Scientist: The target is a protein from Gloeophyllaceae with a ubiquitin-like protease family domain: MTNHLYLIWYTPQMAGPRHWALFVVSSQEPEAFGTLYHVASVRGYCCTFATDIRFGVSIKGPRSSRTYEDRALLGTINDDVKMMMTEYADAATQMVNEHNVPRSRAESNCHDWVLHIVRSLDNSHLIEHGALGRAAVCPR

The starting design is a 63-residue minibinder: EESRRRRIRAIEKFLRRFPKAYQALRDILDSGNPDFNSDEFEFQAKFALHLMKRIRRAIRRLQ

Modelled complex:
Amino acid sequence: MTNHLYLIWYTPQMAGPRHWALFVVSSQEPEAFGTLYHVASVRGYCCTFATDIRFGVSIKGPRSSRTYEDRALLGTINDDVKMMMTEYADAATQMVNEHNVPRSRAESNCHDWVLHIVRSLDNSHLIEHGALGRAAVCPR
Amino acid sequence: EESRRRRIRAIEKFLRRFPKAYQALRDILDSGNPDFNSDEFEFQAKFALHLMKRIRRAIRRLQ
């Protein structure tokens, strides 16, 4: 089965950066159902993020976020890589928290989180070459 | 039980079918301090350590 990996970004609610997420889906139809991966701040903790995974969701539809802006196709991943995406997500979260917590600042964020995952997939040849470059030029 | 076995098989298939990914992680962990002195290499080593830790944890939970 072919799985498409998209970078998703959302319009900022305040004068801050866009939120980024990764979306894994077997169809390129805009309303197709897939798995959404992102990080969220842990309430009550400065500088700490937690992995958030949403199964069986659509990025564009009646129950999707109203702030969805657009997406970019990064490449394709096979089913075995898809099965390991949770571990990639958690590893990236650890990277972000290890940077932020000693500094007491949320300097590393969802953008770095996405880039860590895509960088690893690209360097390991588990996604088409250039996926990192395609992610890095997306709006922040 | 059946769901747990299914997950263990998926992890085992990943480790067998993508030896390039596994070997890249092993190479970074085994290389120690190679002559390369770049941010890219440091990133690879750090991410590999976290990823392997997560994989080991997942295997432990399923066994």
């Amino acid at each position: 089965m072919t799985n498409h990996l998209y970078l998703i970004w959302y319009t900022p609610q305040m004068a801050g950066p866009r939120h980024w997420a990764l979306f894994v889906v077997s169809s390129q139809e805009p309303e197709a159902f897939g798995t959404l991966y992102h990080v969220a701040s842990v309430r009550g903790y400065c500088c700490t993020f937690a992995t958030d995974i949403r199964f069986g969701v659509s990025i564009k539809g009646p129950r999707s976020s109203r702030t969805y802006e657009d997406r970019a196709l990064l490449g394709t991943i096979n089913d075995d890589v898809k099965m390991m995406m949770t571990e990639y997500a958690d590893a990236a979260t650890q990277m972000v928290n290890e940077h932020n917590v000693p500094r007491s600042r949320a300097e590393s964020n969802c953008h770095d989180w996405v880039l860590h995952i895509v960088r690893s997939l690209d360097n390991s040849h588990l996604i088409e070459h250039g996926a990192l470059g395609r992610a890095a030029v997306c709006p922040r | 039980e059946e769901s747990r076995r299914r997950r263990i098989r998926a992890i085992e298939k990943f480790l067998r079918r993508f030896p390039k990914a596994y070997q890249a992680l092993r190479d970074i962990l085994d290389s120690g301090n190679p002559d390369f002195n770049s941010d890219e290499f440091e990133f690879q080593a750090k991410f590999a350590l976290h990823l392997m830790k997560r994989i080991r944890r997942a295997i432990r939970r399923l066994q």

How does it sit?

Colleague: Every structure and outcome here is computed, not measured. Two binder helices cover a mostly helical patch. On the first, A10, I11 and F14 cover target M83 and M84, while R7 and R17 form salt bridges with target E87 and D80. On the second, F43, F47, H50 and L51 lie along target Y88, A91, M95 and H116, and E40 pairs with target R119. Each variant is compared with the baseline, the best design so far.

Scientist: What do E40F and I55V do?

Colleague: The variant ranks worse and has no reliable pose. Phenylalanine cannot keep E40's salt bridge to target R119 or its hydrogen bond to N123, and valine offers target M84 less surface. Either loss could matter.

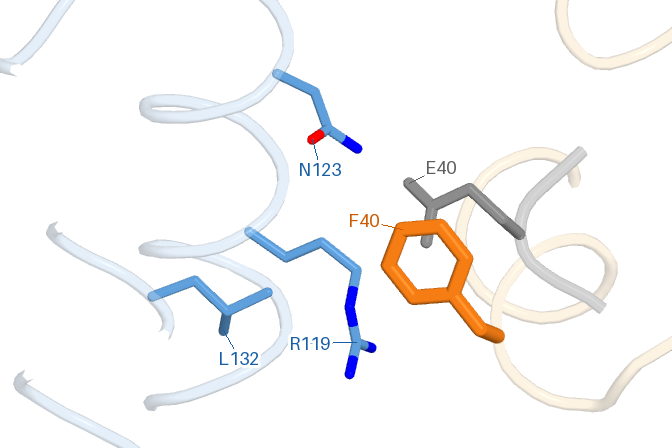
E40F with target R119, N123 and L132; in close-ups, old side chains are gray, new ones orange and target residues blue. Only one of the repeated predictions is pictured each time, with dashes for its possible hydrogen bonds; the text follows the consensus of the predictions, so the two can differ.

Scientist: And A10V, F43R and A48L?

Colleague: Predicted affinity is lower, and the placement is uncertain. F43 lay against target M95, H116 and R119, A10 touched M83, and A48 had no regular partner. The three effects cannot be separated.

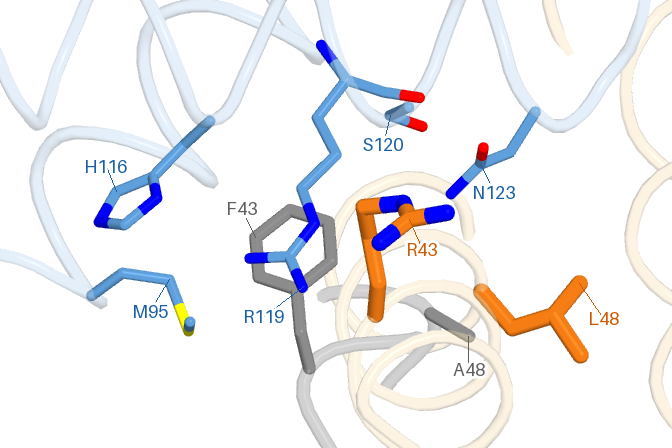
F43R and A48L laid onto the earlier pose, with target M95, H116, R119, S120 and N123.

Scientist: What about F43Y with A58P?

Colleague: That pair is expected to hurt, and yields no dependable pose. Tyrosine keeps the ring near target M95 but adds a hydroxyl. A58 only grazed target E87, though proline there may disrupt the second helix.

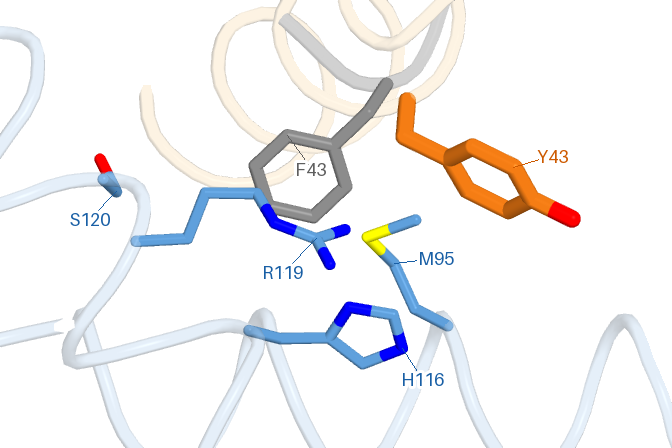
F43Y with target M95, H116, R119 and S120.

Scientist: How do A10V and D35G fare?

Colleague: This variant is predicted to bind more tightly and becomes the baseline. Alanine touched only target M83, whereas the bulkier valine reaches D80 and M84 too, although binder R17 loses its salt bridge. Fuller packing is a plausible cause, but glycine in the loop, off the interface, could also contribute.

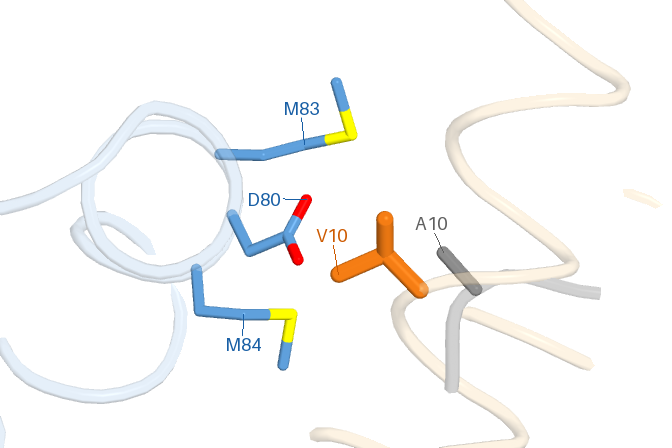
A10V with target D80, M83 and M84, the old binder laid onto the new pose.

Scientist: What happens with R6L and F14P?

Colleague: Predicted affinity is about the same, so the baseline stays. R6 touched target M83 and F14 touched M84 and L126, and neither replacement keeps those contacts. The pose shifts, bringing binder D39 and E42 against target M95 and E40 against N123, which may compensate.

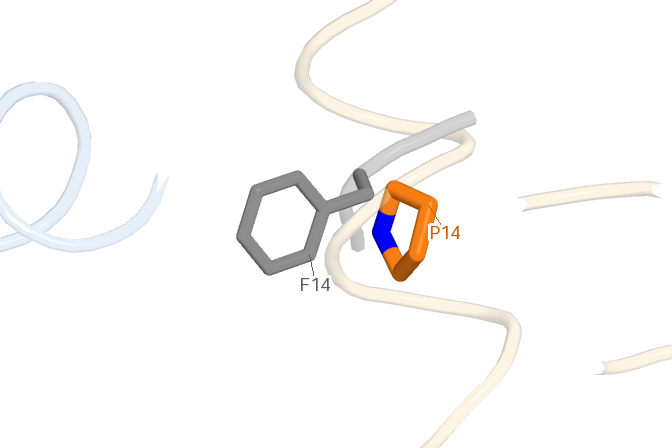
F14P, the old binder laid onto the new pose, with no target residue close enough to draw.

Scientist: And F47H with R54Q?

Colleague: The variant ranks far worse, with no trustworthy pose. F47 nestled among target Y88, A91, A92, M95, H116 and S120, a largely nonpolar site that probably suits a smaller, polar histidine poorly. The variant also gives up R54, which lay along target E87 and D90 and hydrogen-bonded to Q94.

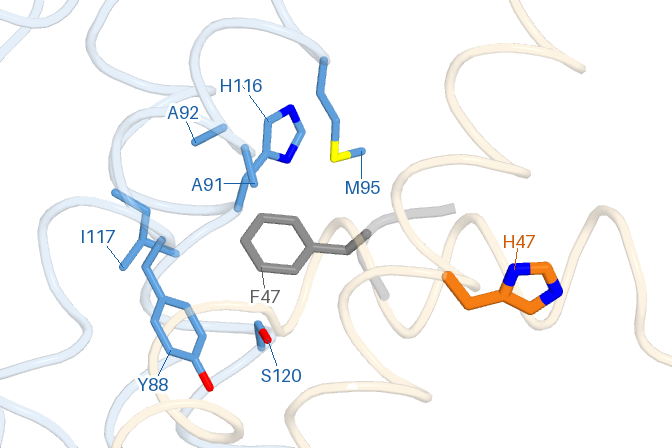
F47H laid onto the earlier pose, with target Y88, A91, A92, M95, H116, I117 and S120.

Scientist: What do I11T and L51E do?

Colleague: They are predicted to bind much more weakly, and the pose is unresolved. I11 covered target M84, and L51 rested on E87 and Y88. Both mutations make hydrophobic contacts polar, and the glutamate could also repel E87.

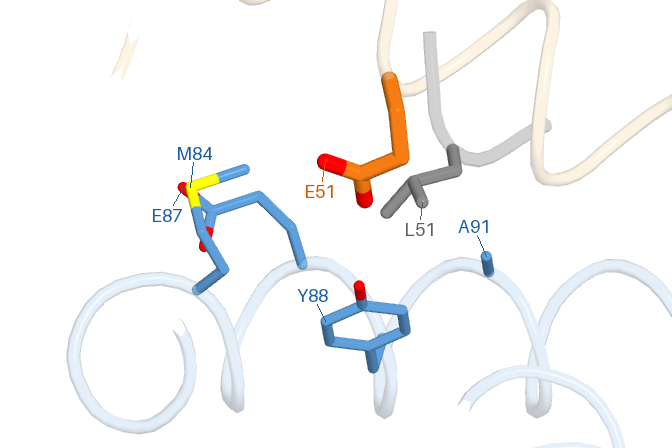
L51E with target M84, E87, Y88 and A91.

Scientist: How about R6K and R54E?

Colleague: Predicted affinity is higher, and both are carried forward. Lysine touches target M83 as arginine did. E54 still lies along target E87 and D90, but loses the hydrogen bond to Q94 and puts a negative charge near D90. The contacts don't explain the gain.

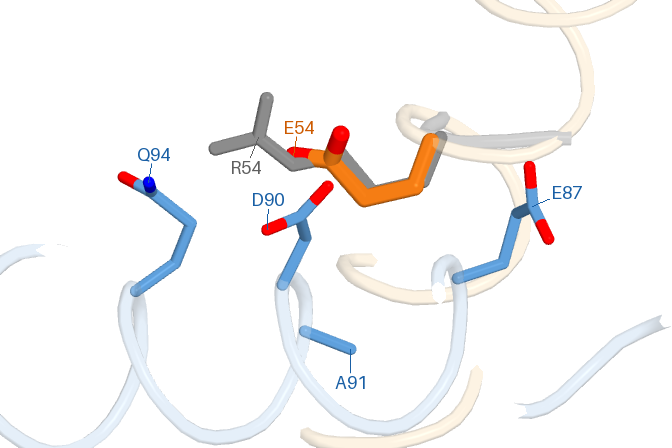
R54E with target E87, D90, A91 and Q94.

Scientist: And R7Q with R17K?

Colleague: The variant is predicted to bind worse. R7 formed a salt bridge with target E87 and a hydrogen bond to the M83 backbone, while neutral glutamine merely touches M83. Position 17 only brushes the target before and after, so R7Q is the likelier cause.

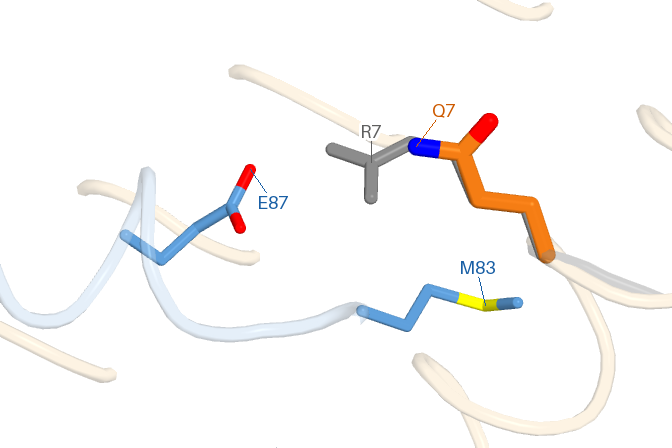
R7Q with target M83 and E87.

Scientist: What about K6Y and Q44E?

Colleague: Together they rank worse. Tyrosine keeps the contact with target M83, and E44 adds a hydrogen bond to N123, which Q44 only touched. The contacts give no clear reason for the decline.

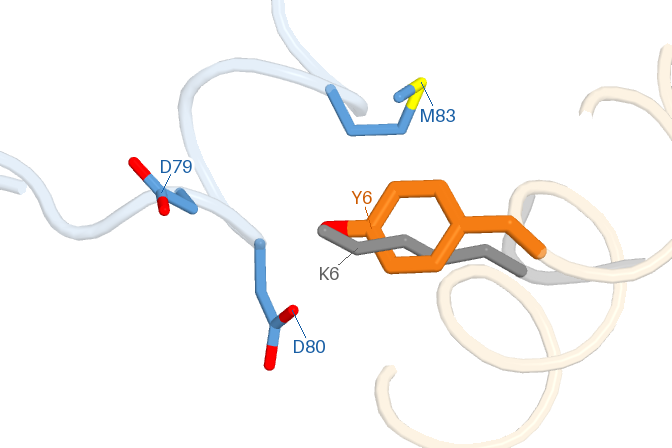
K6Y with target D79, D80 and M83.

Scientist: How do F14Q, F18V and R57E fare?

Colleague: Predicted affinity is much lower, with no settled pose. F14 covered target D80, V81 and M84, F18 skimmed Y88 and S124, and R57 had no lasting contact. Removing both rings may weaken packing, though the variant with proline at 14 held its rank, so F14's loss alone is not a sure explanation.

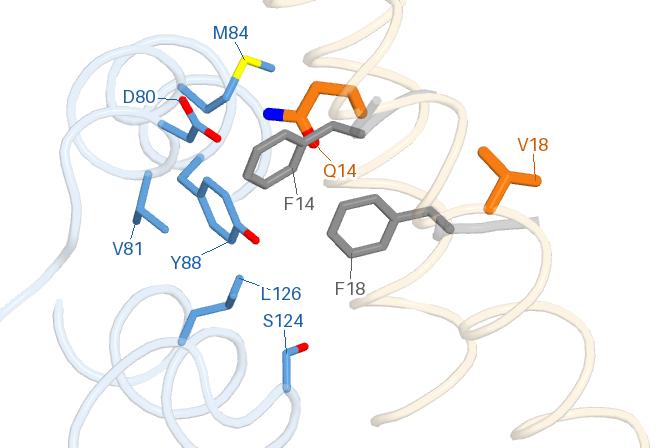
F14Q and F18V laid onto the earlier pose, with target D80, V81, M84, Y88, S124 and L126.

Scientist: What happens with A21E, F43R and H50F?

Colleague: This variant is predicted to bind far better and becomes the baseline. E21 hydrogen-bonds to target S124, where alanine made no consistent contact. F50 trades histidine's hydrogen bond to target E98 for a nonpolar ring across A91, Q94, M95 and E98. R43 loses phenylalanine's packing and sits near the like-charged target R119, while binder Q44 now touches R119 and hydrogen-bonds to N123. E21 and F50 look the likelier contributors, but none is isolated.

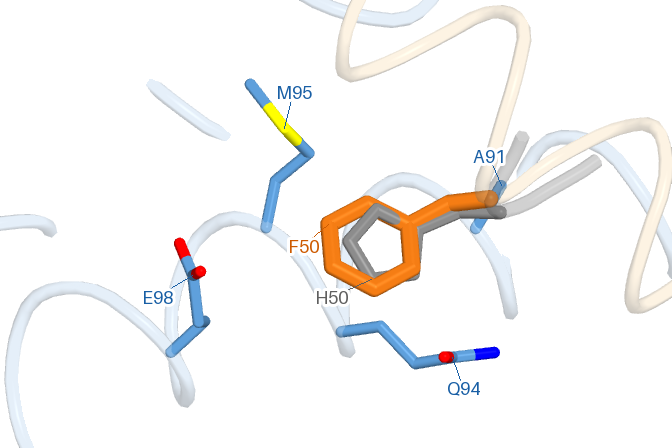
H50F with target A91, Q94, M95 and E98.

Scientist: And L29I?

Colleague: It is expected to help, and it joins the baseline. Neither side chain makes a regular contact with the target, so the interface doesn't explain it. The effect may lie in the binder's own packing.

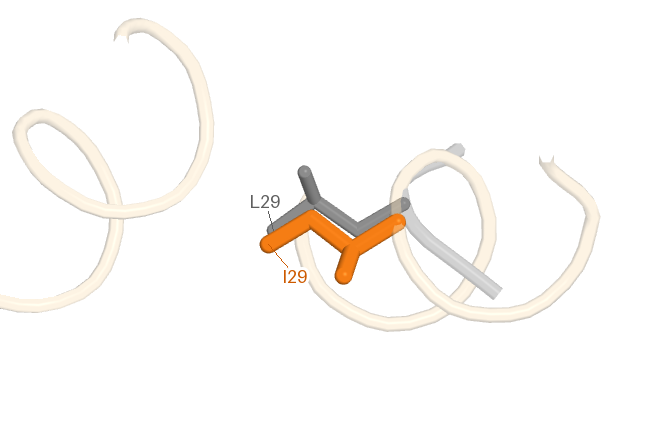
L29I, with no target residue close enough to draw.

Scientist: What do R7Q, Q44E and A58K do?

Colleague: The variant ranks far worse. Q7 again loses the links to target E87 and the M83 backbone, and K58 takes up both, where alanine only touched E87. E44 keeps glutamine's contacts. Binder K6, V10 and K13 also lose contacts, suggesting that the new bonds don't make up for a loosened first helix.

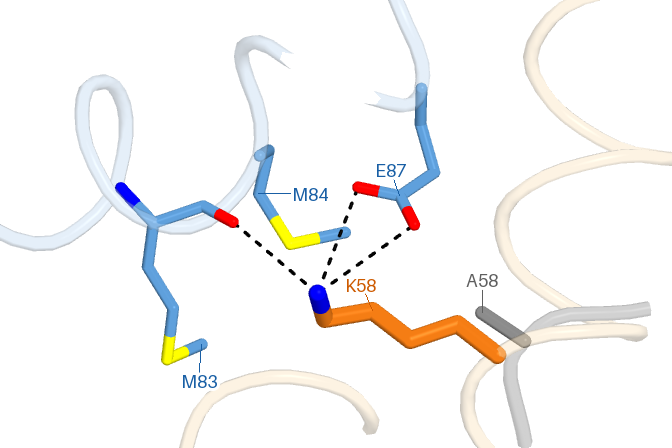
A58K with target M83, M84 and E87.

Scientist: And R7Q and Q44E with K46R?

Colleague: Predicted affinity is far lower. R46 keeps lysine's contact with target M95 and salt bridge to E98, and E44 keeps its partners. R7's polar links go, however, and binder E21 loses target S124. R7Q is a recurring suspect, though Q44E has also appeared only in variants that rank worse.

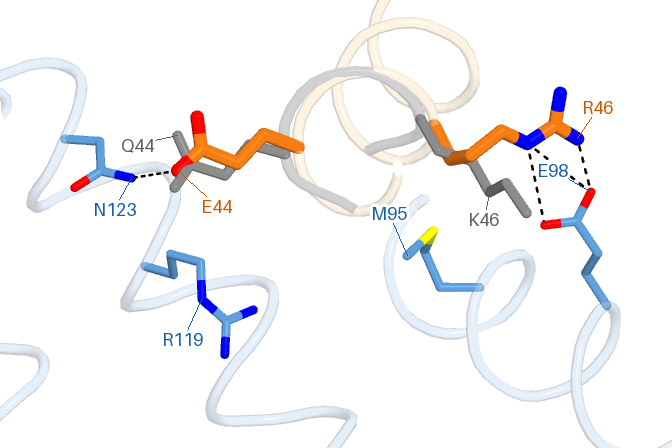
K46R and Q44E with target M95, E98, R119 and N123.

Scientist: How about V10M and Q44S?

Colleague: The pair is expected to hurt a great deal. Valine touched target D80, M83 and M84, but the longer methionine meets only M83. Serine loses the hydrogen bond to target N123 and hardly reaches R119. Both sites seem to depend on side-chain length and shape.

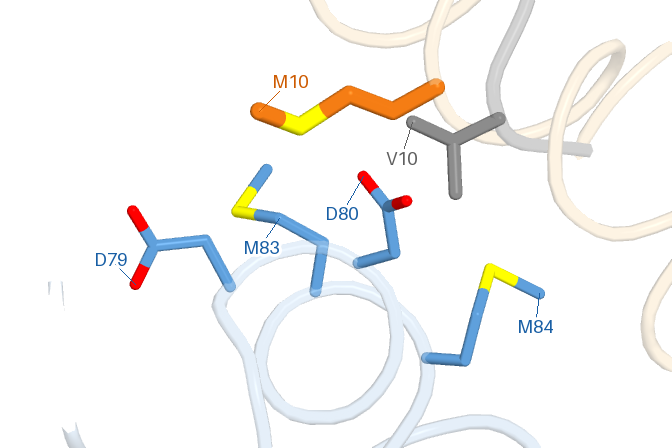
V10M with target D79, D80, M83 and M84.

Scientist: What about R7F, R17D and L51S?

Colleague: This variant is predicted to bind much worse, and no convincing pose emerges. It removes R7's salt bridge to target E87, R17's hydrogen bond to the S124 backbone, and L51's hydrophobic bulk against E87, Y88 and A91. Any of these could contribute.

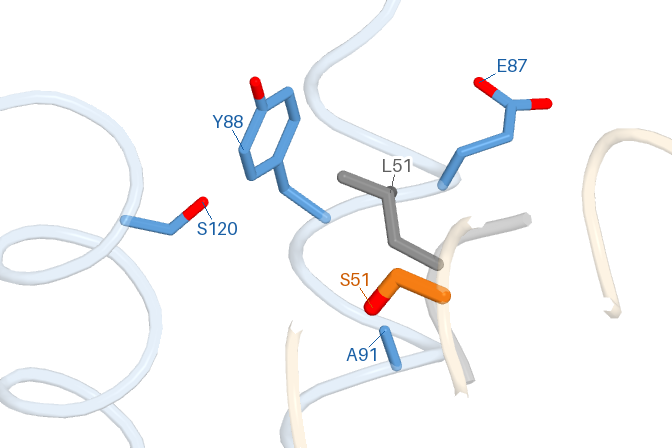
L51S laid onto the earlier pose, with target E87, Y88, A91 and S120.

Scientist: And F14M, F47H and F50K?

Colleague: They rank far worse, leaving the placement unclear. Three phenylalanines go at once: F14 from around target M84, F47 from between Y88 and H116, and F50 from A91 and M95. Flexible or polar replacements probably cover these surfaces less well.

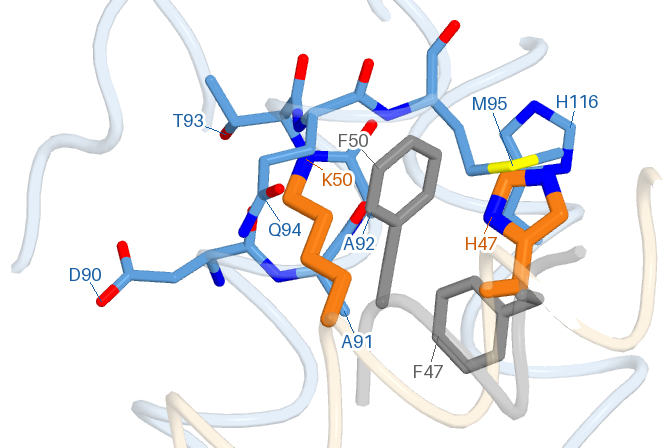
F47H and F50K laid onto the earlier pose, with target D90, A91, A92, T93, Q94, M95 and H116.

Scientist: What do F18L and A58K do?

Colleague: Predicted affinity is much lower. Leucine loses F18's light contacts with target Y88, S120 and S124. K58 again bonds to target E87 and the M83 backbone, while binder R7, though unmutated, loses both links. The lysine may be competing with it for the same partners.

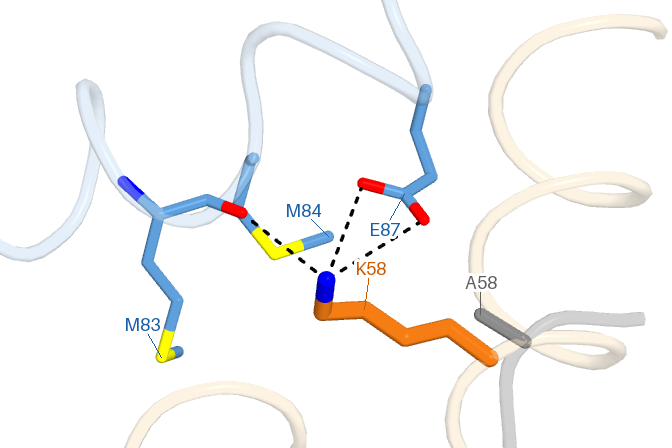
A58K with target M83, M84 and E87.

Scientist: Which design is best overall?

Colleague: The one carrying R6K, A10V, A21E, L29I, D35G, F43R, H50F and R54E. It ranks far better than the start, and its predicted interface is confident. Its sequence is: EESRRKRIRVIEKFLRRFPKEYQALRDIIDSGNPGFNSDEFERQAKFALFLMKEIRRAIRRLQ

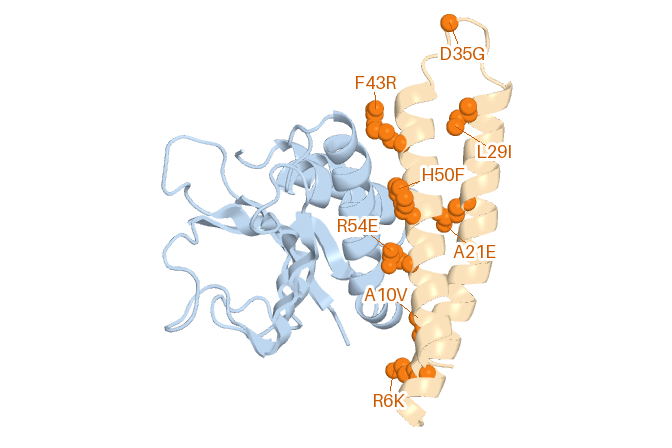
The final complex, with the target pale blue, the binder pale orange and side chains that differ from the start as orange spheres.

Scientist: So what does this target want from a binder?

Colleague: The predictions favor a hydrophobic center ringed by polar partners, although most mutations come in groups, so individual roles are inferred. On the first helix, that means a compact valine at 10, with I11 and F14, around target M83 and M84. On the second, it means phenylalanines at 47 and 50 and leucine at 51, over target Y88, A91 and M95.

At the rim, they favor binder R7 paired with target E87, K13 with D80, E40 with R119 and K46 with E98. Binder R17 and E21 supply hydrogen bonds to target S124, and Q44 is long enough to reach N123. Charge matching is not the whole story, since the best design tolerates like-charged neighbors at 43 and 54.

They argue against polar residues at 11, 47 and 51, methionine at 10, replacing R7, and a lysine at 58 that may take over R7's partners.